Side-chain swaps in a minibinder against a DUF4844 domain-containing protein

The target is a DUF4844 domain-containing protein from Bacteroidota.

Target sequence: MKTISILYFVLFNLSIFSCAQEKTINKDSQKMFTEFTQKDKFNKDESLFYPGLEDKNIQSNLTKEINKLAKTFESIQSSKNPSSDFYLKAIESSLKTIEKYDLDTENRTRVANYIEELMDIVELESSNGLLNNYVYGFDPTKK

Starting binder: YKRDRDGVVLSIEELVELFLEYSRKAKESEENYIKYKKIRKNLLEFAAKSPIEAAIIYKLVKENINPQSEILIKIIEKIIPVEEIKEILKEL

Modelled complex:
Amino acid sequence: MKTISILYFVLFNLSIFSCAQEKTINKDSQKMFTEFTQKDKFNKDESLFYPGLEDKNIQSNLTKEINKLAKTFESIQSSKNPSSDFYLKAIESSLKTIEKYDLDTENRTRVANYIEELMDIVELESSNGLLNNYVYGFDPTKK
Amino acid sequence: YKRDRDGVVLSIEELVELFLEYSRKAKESEENYIKYKKIRKNLLEFAAKSPIEAAIIYKLVKENINPQSEILIKIIEKIIPVEEIKEILKEL
Repeated sequence: MKTISILYFVLFNLSIFSCAQEKTINKDSQKMFTEFTQKDKFNKDESLFYPGLEDKNIQSNLTKEINKLAKTFESIQSSKNPSSDFYLKAIESSLKTIEKYDLDTENRTRVANYIEELMDIVELESSNGLLNNYVYGFDPTKK
Repeated sequence: YKRDRDGVVLSIEELVELFLEYSRKAKESEENYIKYKKIRKNLLEFAAKSPIEAAIIYKLVKENINPQSEILIKIIEKIIPVEEIKEILKEL
């Protein structure tokens, strides 16, 4: 009786400890997603030789789409079984939507840089060529 | 923690290195010719929007000129005066 009660107490405490660790990890990423979605996007950035978007409607619509992707990334990260495949499909879908704006190489690079920031938040190591194909029309790193 | 090359968009200098590689390979296959033309177009779009990047591309390509890479130089010279390129490069 007492030995069984001690065992349940230990198992119960292990479960509580595991849950607390999971919440701490989500809070750190949640702050990063919040900061990402709150910052202005597509403004002039001389540190990257980026002249900014002239069309304010396109700037607004692109910002909304990238922030939507950030929300999708946050949702995937909080799911039971996050995997690189879910992140990659979300990137691919967002890039298909963005294609209608017919951006030039500099603006496509800026989009890809924002998506790289999202990949860093969730520690996604590779876009499997999606970003390079989007920016350059092929993946120049593949032979 | 570093991401592999596959997940990283290239810098302008890295893109020029690949342009030079494919400029040398352009006559070897239709696939290599298409890749050369795509990178050339990408570099021209950078050059058209940023005189500083145009000057950087111009300098790096001129250091390793070949018949196919010279095509990019000639197009850049039509977009921006060579004297402006030289002035920008003095400040870098």

All structures and binding effects described here are computed predictions, not measurements.

Step 1 makes the swaps R3I and N42M, and the modelled interface deteriorates sharply. In the starting design, our baseline, Arg3 in the binder's N-terminal loop forms a salt bridge with target Asp120, while Asn42 in helix 2 hydrogen-bonds to target Thr105 and the Tyr136 backbone. Hydrophobic replacements cannot supply that chemistry, but the variant has no reliable placement, and neither swap can be blamed separately.

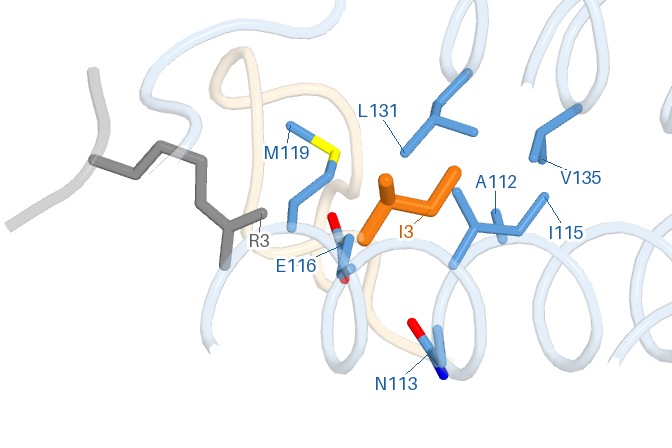
R3I overlaid on the earlier pose near target Glu116 and Met119, with the old side chain gray, the new one orange and target residues blue. In every panel, a dashed line is a polar contact in that particular model; the text counts only contacts that most of the models share.

Step 2 pairs R5G with V8G and scores far above the baseline. Both old loop residues only graze the target. Gly5 now makes a backbone hydrogen bond to target Asn132, Gly8 stays in light contact, and binder Arg3 gains bonds to the backbone of target Leu124 and Glu125. Removing side chains plausibly lets the loop settle closer. Both glycines join the baseline.

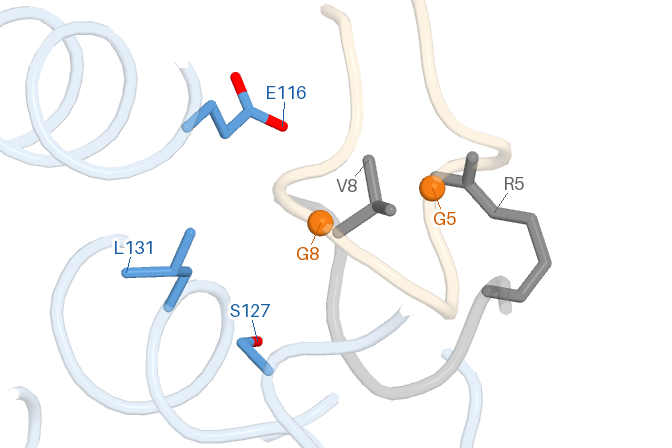
V8G and R5G near target Glu116, Ser127 and Leu131, with the old binder laid onto the new pose.

Step 3, R3F, is strongly disfavored by the calculation. Binder Arg3 lies against target Met119, pairs with Asp120 and bonds to the Leu124 and Glu125 backbone, whereas phenylalanine merely brushes target Thr141. This lone swap suggests that the position needs arginine's charge and hydrogen-bond donors, for which bulk is no substitute.

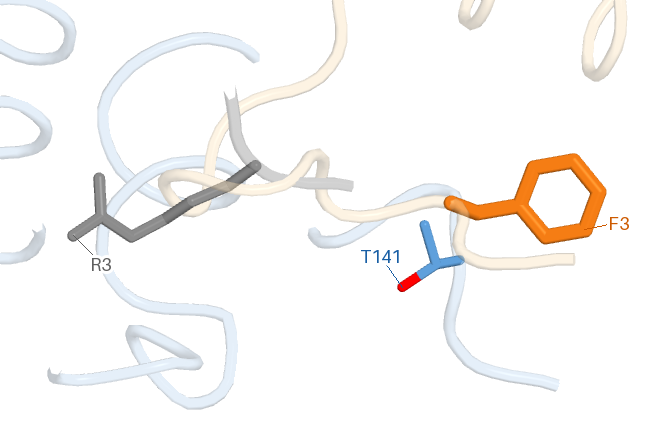
R3F and target Thr141, with the old binder laid onto the new pose.

Step 4 tries I39L in helix 2 and comes out far behind in the prediction. Binder Ile39 touches target Phe138 and Pro140, but leucine keeps only Phe138. The binder's loop also loses backbone bonds to target Asn132 and Ser127. Moving a branch point may alter how the binder sits, though the local change hardly explains so large a drop.

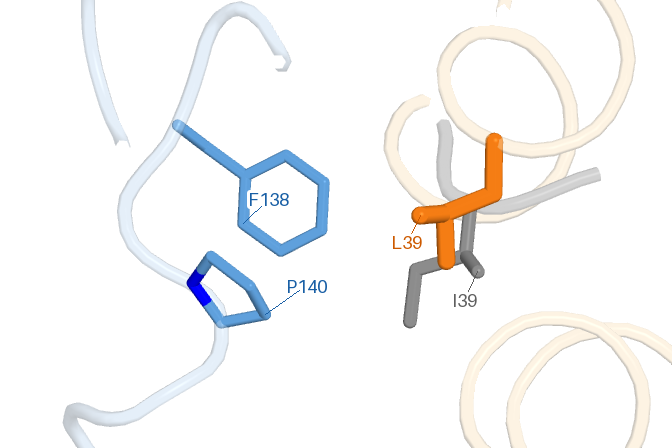
I39L beside target Phe138 and Pro140.

Step 5 combines Y1S, G8E and N42Y, and scores far below the baseline. No dependable pose emerges, so only the old contacts offer clues. Binder Tyr1 contributes little contact, but a glutamate at position 8 could be repelled by target Glu116, and a tyrosine may be too large where binder Asn42 bonds to the backbone of target Tyr136.

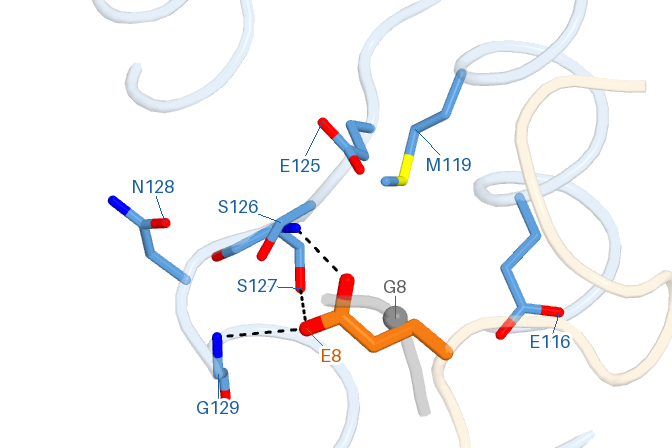
G8E among target Glu116, Met119, Glu125 and Ser127.

With Y1D and V9S in step 6, the modelled interface deteriorates. Val9 in the binder's loop rests against target Ala112, Val135 and Tyr136. Serine gives up that packing and hydrogen-bonds to target Glu116, the pose moves, and binder Asp1 finds no lasting partner. Lost hydrophobic contact is a likely cause, although the swaps are not separated.

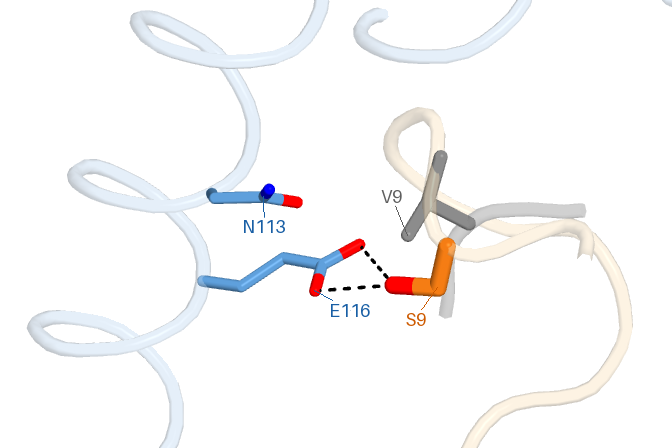
V9S near target Asn113 and Glu116, with the old binder laid onto the new pose.

Step 7 brings Y1F, L15Q and F46S, a set the calculation heavily disfavors. In a shifted pose, binder Phe1 settles against target Thr109, Leu131, Val135 and their neighbors. However, Gln15 in helix 1 only skims target Tyr136, where leucine was packed, and Ser46 in helix 2 loses phenylalanine's contacts with target Thr105 and Tyr136. The new terminal packing apparently cannot compensate.

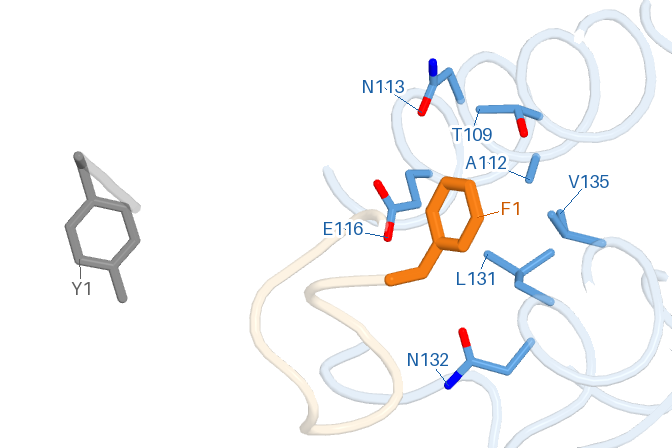
Y1F near target Thr109, Leu131 and Val135, with the old binder laid onto the new pose.

Step 8, V9Y with E91L, comes out behind in the prediction. Binder Tyr9 keeps valine's contacts, spreads onto target Thr109 and Leu131, and hydrogen-bonds to Asn113. Binder position 91, in helix 5, has no persistent target contact in either form. The contacts do not explain the decline.

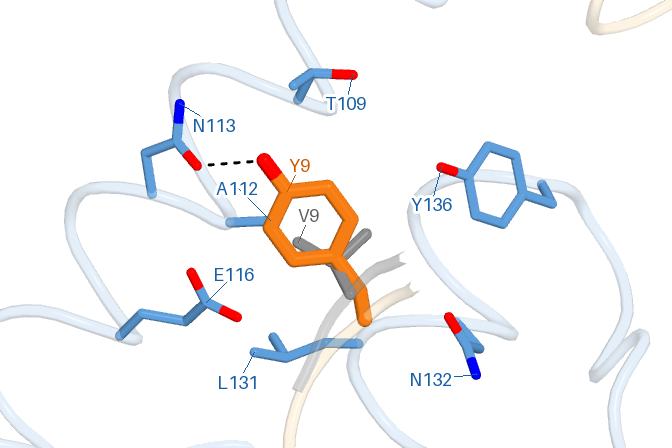
V9Y among target Thr109, Asn113, Leu131 and Tyr136.

Step 9 introduces L18V, K38L and I39L, and the modelled interface improves. Val18 in helix 1 keeps target Pro140 but lets go of Thr141, while binder Leu38 and Leu39 both lie against target Phe138, as their predecessors did. Binder Asn42 gains hydrogen bonds to target Thr105 and Arg108. Leucine may suit the aromatic ring better than lysine does, but no swap can take sole credit. Since I39L alone was strongly disfavored, its cost is either outweighed here or dependent on its neighbors. All three swaps carry forward.

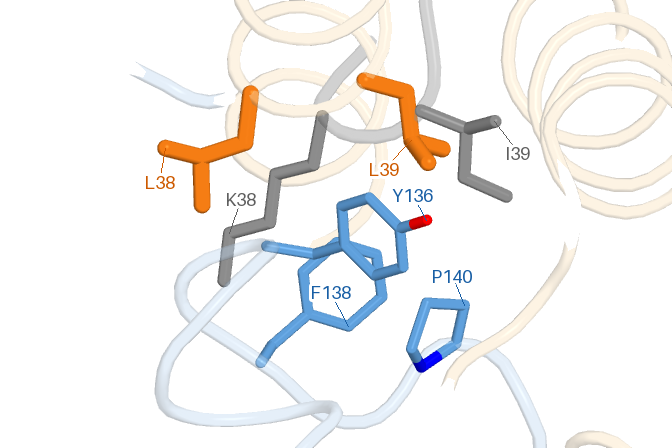
K38L and I39L beside target Tyr136, Phe138 and Pro140.

Step 10, F46V, scores far below this baseline. The ring of binder Phe46 spans target Thr105, Glu106, Thr109 and Tyr136, whereas valine reaches only Thr105, and contacts in the binder's loop fall away too. Hydrophobic character alone seems insufficient without the ring's reach.

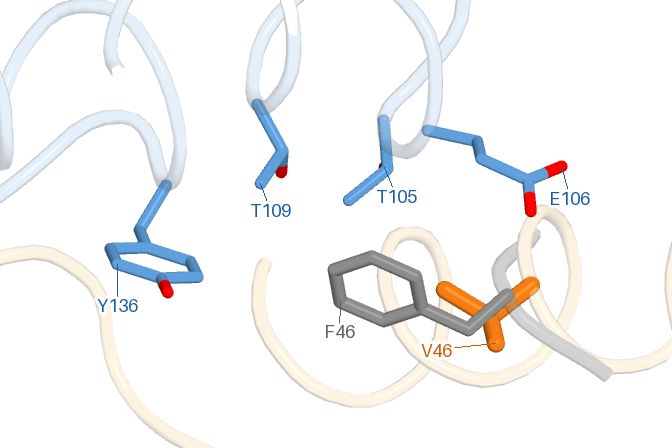
F46V with target Thr105, Glu106, Thr109 and Tyr136.

In step 11, G7F, L38N and F46H together finish far behind in the prediction. The variant cannot be placed with confidence. Binder Gly7 bonds through its backbone to target Ser127, where a large ring may be hard to fit, and the other swaps put more polar groups where the binder covers target Phe138 and Tyr136. Any of these could contribute.

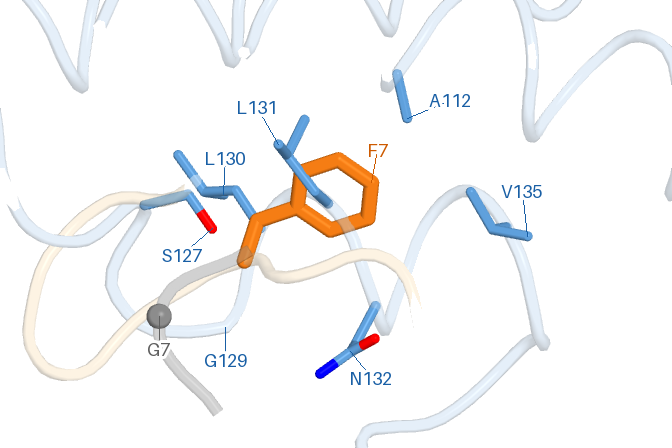
G7F overlaid on the earlier pose near target Ser127, Leu131 and Asn132.

Step 12 makes L38K and S50N, and the modelled interface deteriorates markedly. Lys38 still touches target Phe138. Asn50, in the loop after helix 2, engages target Phe49 more fully than serine and bonds to the Leu48 backbone, but binder Lys49 and Glu53 lose their packing on target Pro51 and Phe49, respectively. The result fits a preference for leucine at 38, though disruption around position 50 could equally matter.

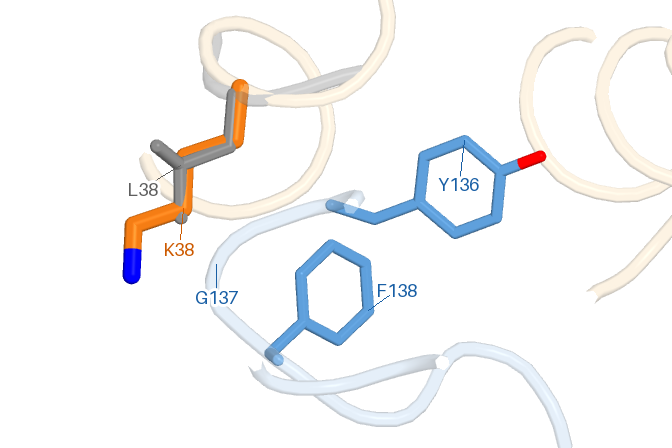
L38K beside target Tyr136, Gly137 and Phe138.

Step 13, G8V, is disfavored by the calculation. Valine makes a backbone hydrogen bond to target Asn132, but binder Gly5 loses its own bond to that residue, and binder Arg3 loses one to target Leu124. This reversal isolates part of step 2 and supports glycine at position 8, probably because a side chain there distorts the loop's fit.

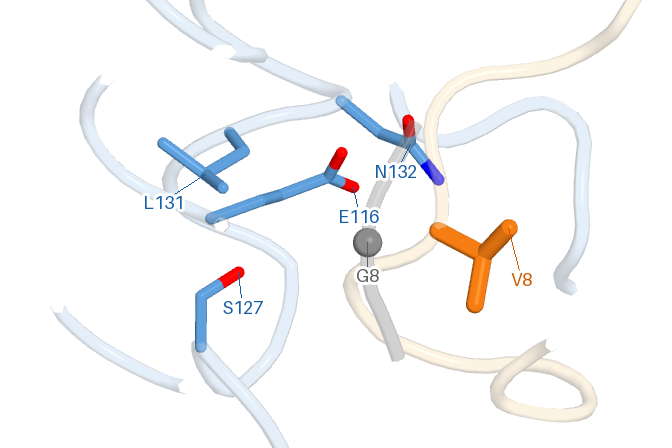
G8V among target Glu116, Ser127, Leu131 and Asn132.

Step 14 couples G5T with E53R and scores below the baseline. In helix 3, Arg53 replaces a like-charge approach to target Glu106 with a salt bridge and bonds to the backbone of target Leu48 and Phe49. Binder Thr5, meanwhile, loses glycine's bond to target Asn132. The charge change looks helpful, so branched threonine in the loop is the likelier, though unproven, cause.

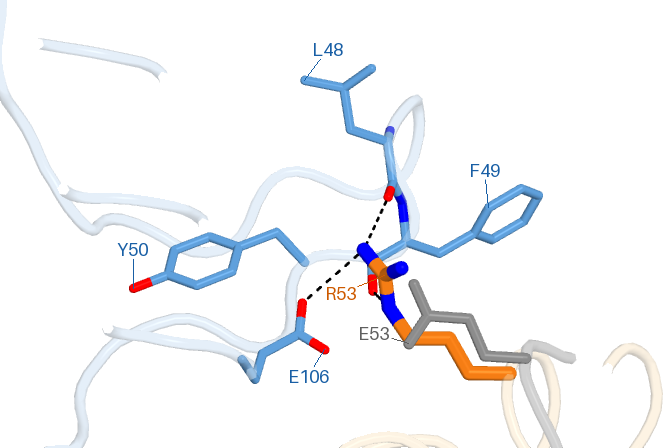
E53R near target Leu48, Phe49 and Glu106.

Step 15, with G7A, N42S and E53A, falls behind in the prediction. Binder Ala7 preserves the backbone bonds to target Ser127. Ser42 still packs but loses asparagine's hydrogen bonds to target Thr105, Arg108 and Tyr136, and binder Ala53 no longer reaches target Phe49. Those losses may outweigh any relief from removing the acid near target Glu106.

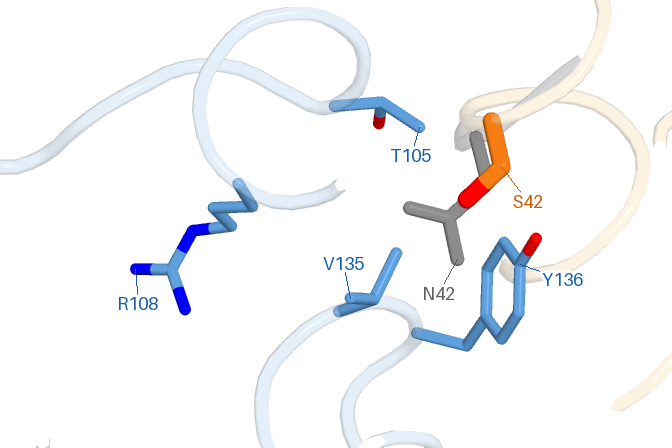
N42S with target Thr105, Arg108, Val135 and Tyr136.

Step 16 is E53K alone, and the modelled interface improves. Lysine keeps glutamate's packing against target Phe49 while turning the like-charge encounter with target Glu106 into a salt bridge. With no other contact changing, charge complementarity is the natural explanation, which also strengthens the suspicion on G5T in step 14. Lys53 enters the baseline.

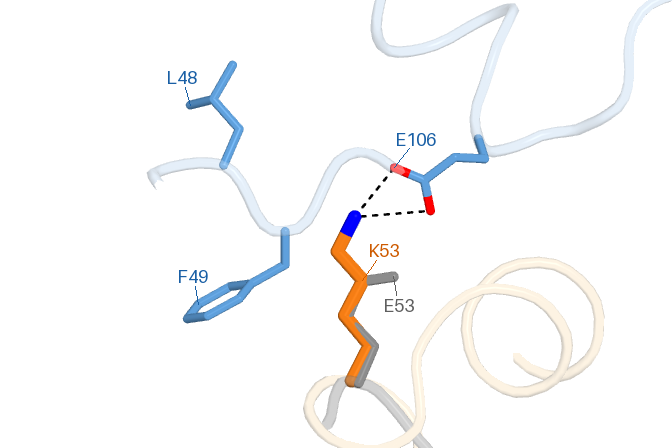
E53K beside target Leu48, Phe49 and Glu106.

Step 17 applies G5S, G7N and E45S, and scores about level with the baseline. Binder Ser5 retains the bond to target Asn132, and Asn7 adds contacts with target Glu125 and Ser126. In helix 2, Ser45 still bonds to the backbone of target Thr105 but loses glutamate's packing there and on Asp104. Gains and losses may cancel, and none of these swaps is kept.

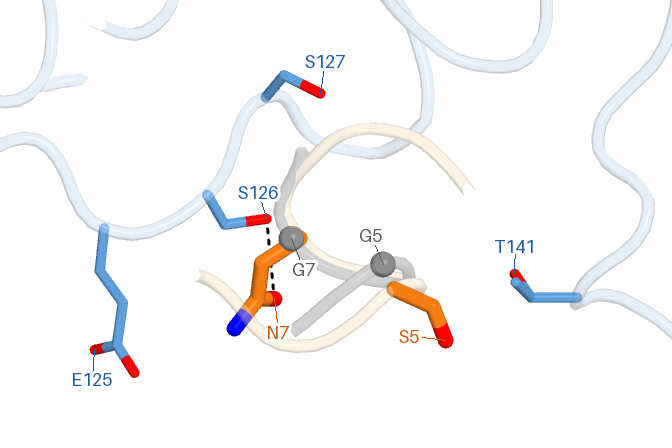
G7N and G5S near target Glu125, Ser126, Ser127 and Thr141.

Step 18, G8K plus K49E, is strongly disfavored by the calculation. Binder Lys49 in helix 2 forms a salt bridge with target Asp104, and glutamate puts a like charge there instead. Binder Lys8 gains a salt bridge with target Asp120, but its loop loses bonds to target Glu125 and Asn132. Repulsion and a disturbed loop probably both contribute.

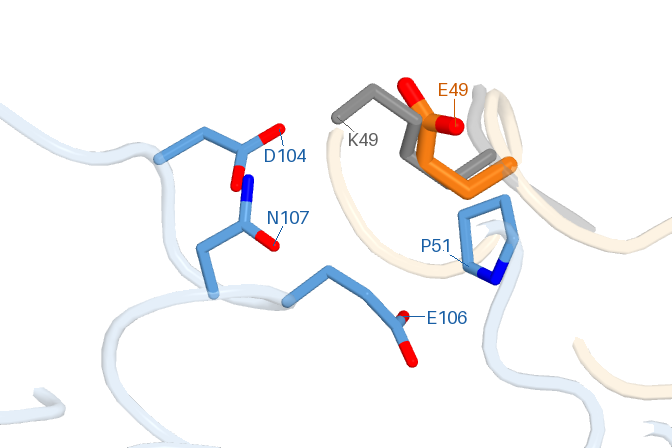
K49E with target Pro51, Asp104, Glu106 and Asn107.

Step 19 combines G8Q, L39D and N42M, and comes out far behind in the prediction. Without a trustworthy pose, the reasons are tentative. The swaps add bulk at binder position 8, put an acid where leucine meets target Phe138, and remove the amide that bonds to target Thr105 and Arg108. The baseline stands.

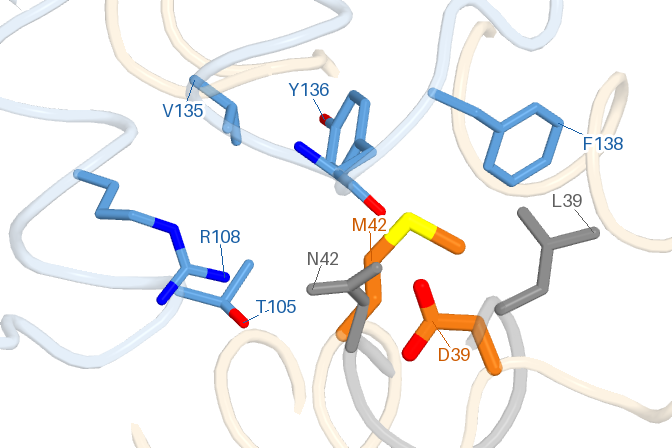
N42M and L39D overlaid on the earlier pose near target Thr105, Arg108, Tyr136 and Phe138.

The best design overall is the one from step 16, carrying R5G, V8G, L18V, K38L, I39L and E53K. It scores far above the start, and its interface is confidently predicted.

Its sequence: YKRDGDGGVLSIEELVEVFLEYSRKAKESEENYIKYKLLRKNLLEFAAKSPIKAAIIYKLVKENINPQSEILIKIIEKIIPVEEIKEILKEL

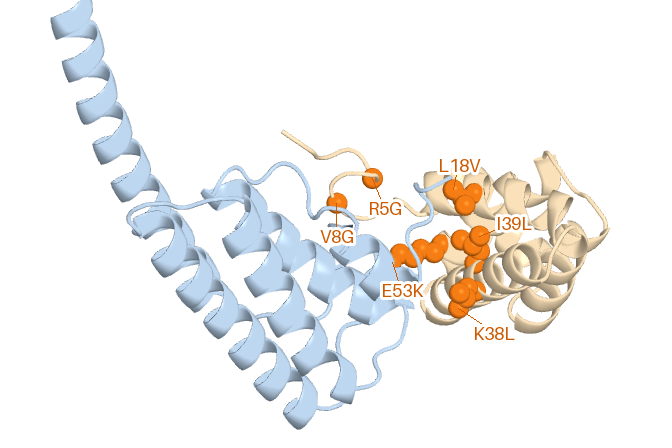
The whole final complex, with the target pale blue, the binder pale orange and side chains that differ from the start as orange spheres.

The predictions favor a binder whose N-terminal loop lies close against this target. That means arginine at position 3 for target Asp120 and the nearby backbone, glycine at 8, and a compact hydrophobic residue such as valine at 9 against target Val135 and Tyr136. Positions 5 and 7 work through their backbones. Glycine serves at both, and serine at 5 with asparagine at 7 is tolerated in the combination tried.

Along the helices, the calculation favors hydrophobic side chains at binder positions 15, 18, 38 and 39 to cover target Tyr136, Phe138 and Pro140, with the exact shapes depending on one another. Phenylalanine at 46 reaches from target Thr105 to Tyr136. Asparagine at 42 supplies hydrogen bonds beside it, and every variant replacing it falls behind, though always with other swaps present. Lysines at 49 and 53 complement target Asp104 and Glu106.

The predictions argue against acids facing that acidic patch, larger residues at binder position 8, a hydrophobic replacement for binder Arg3, and shrinking binder Phe46. They also advise against choosing a swap just for its new contacts, since several variants gain contacts locally and still score below the baseline.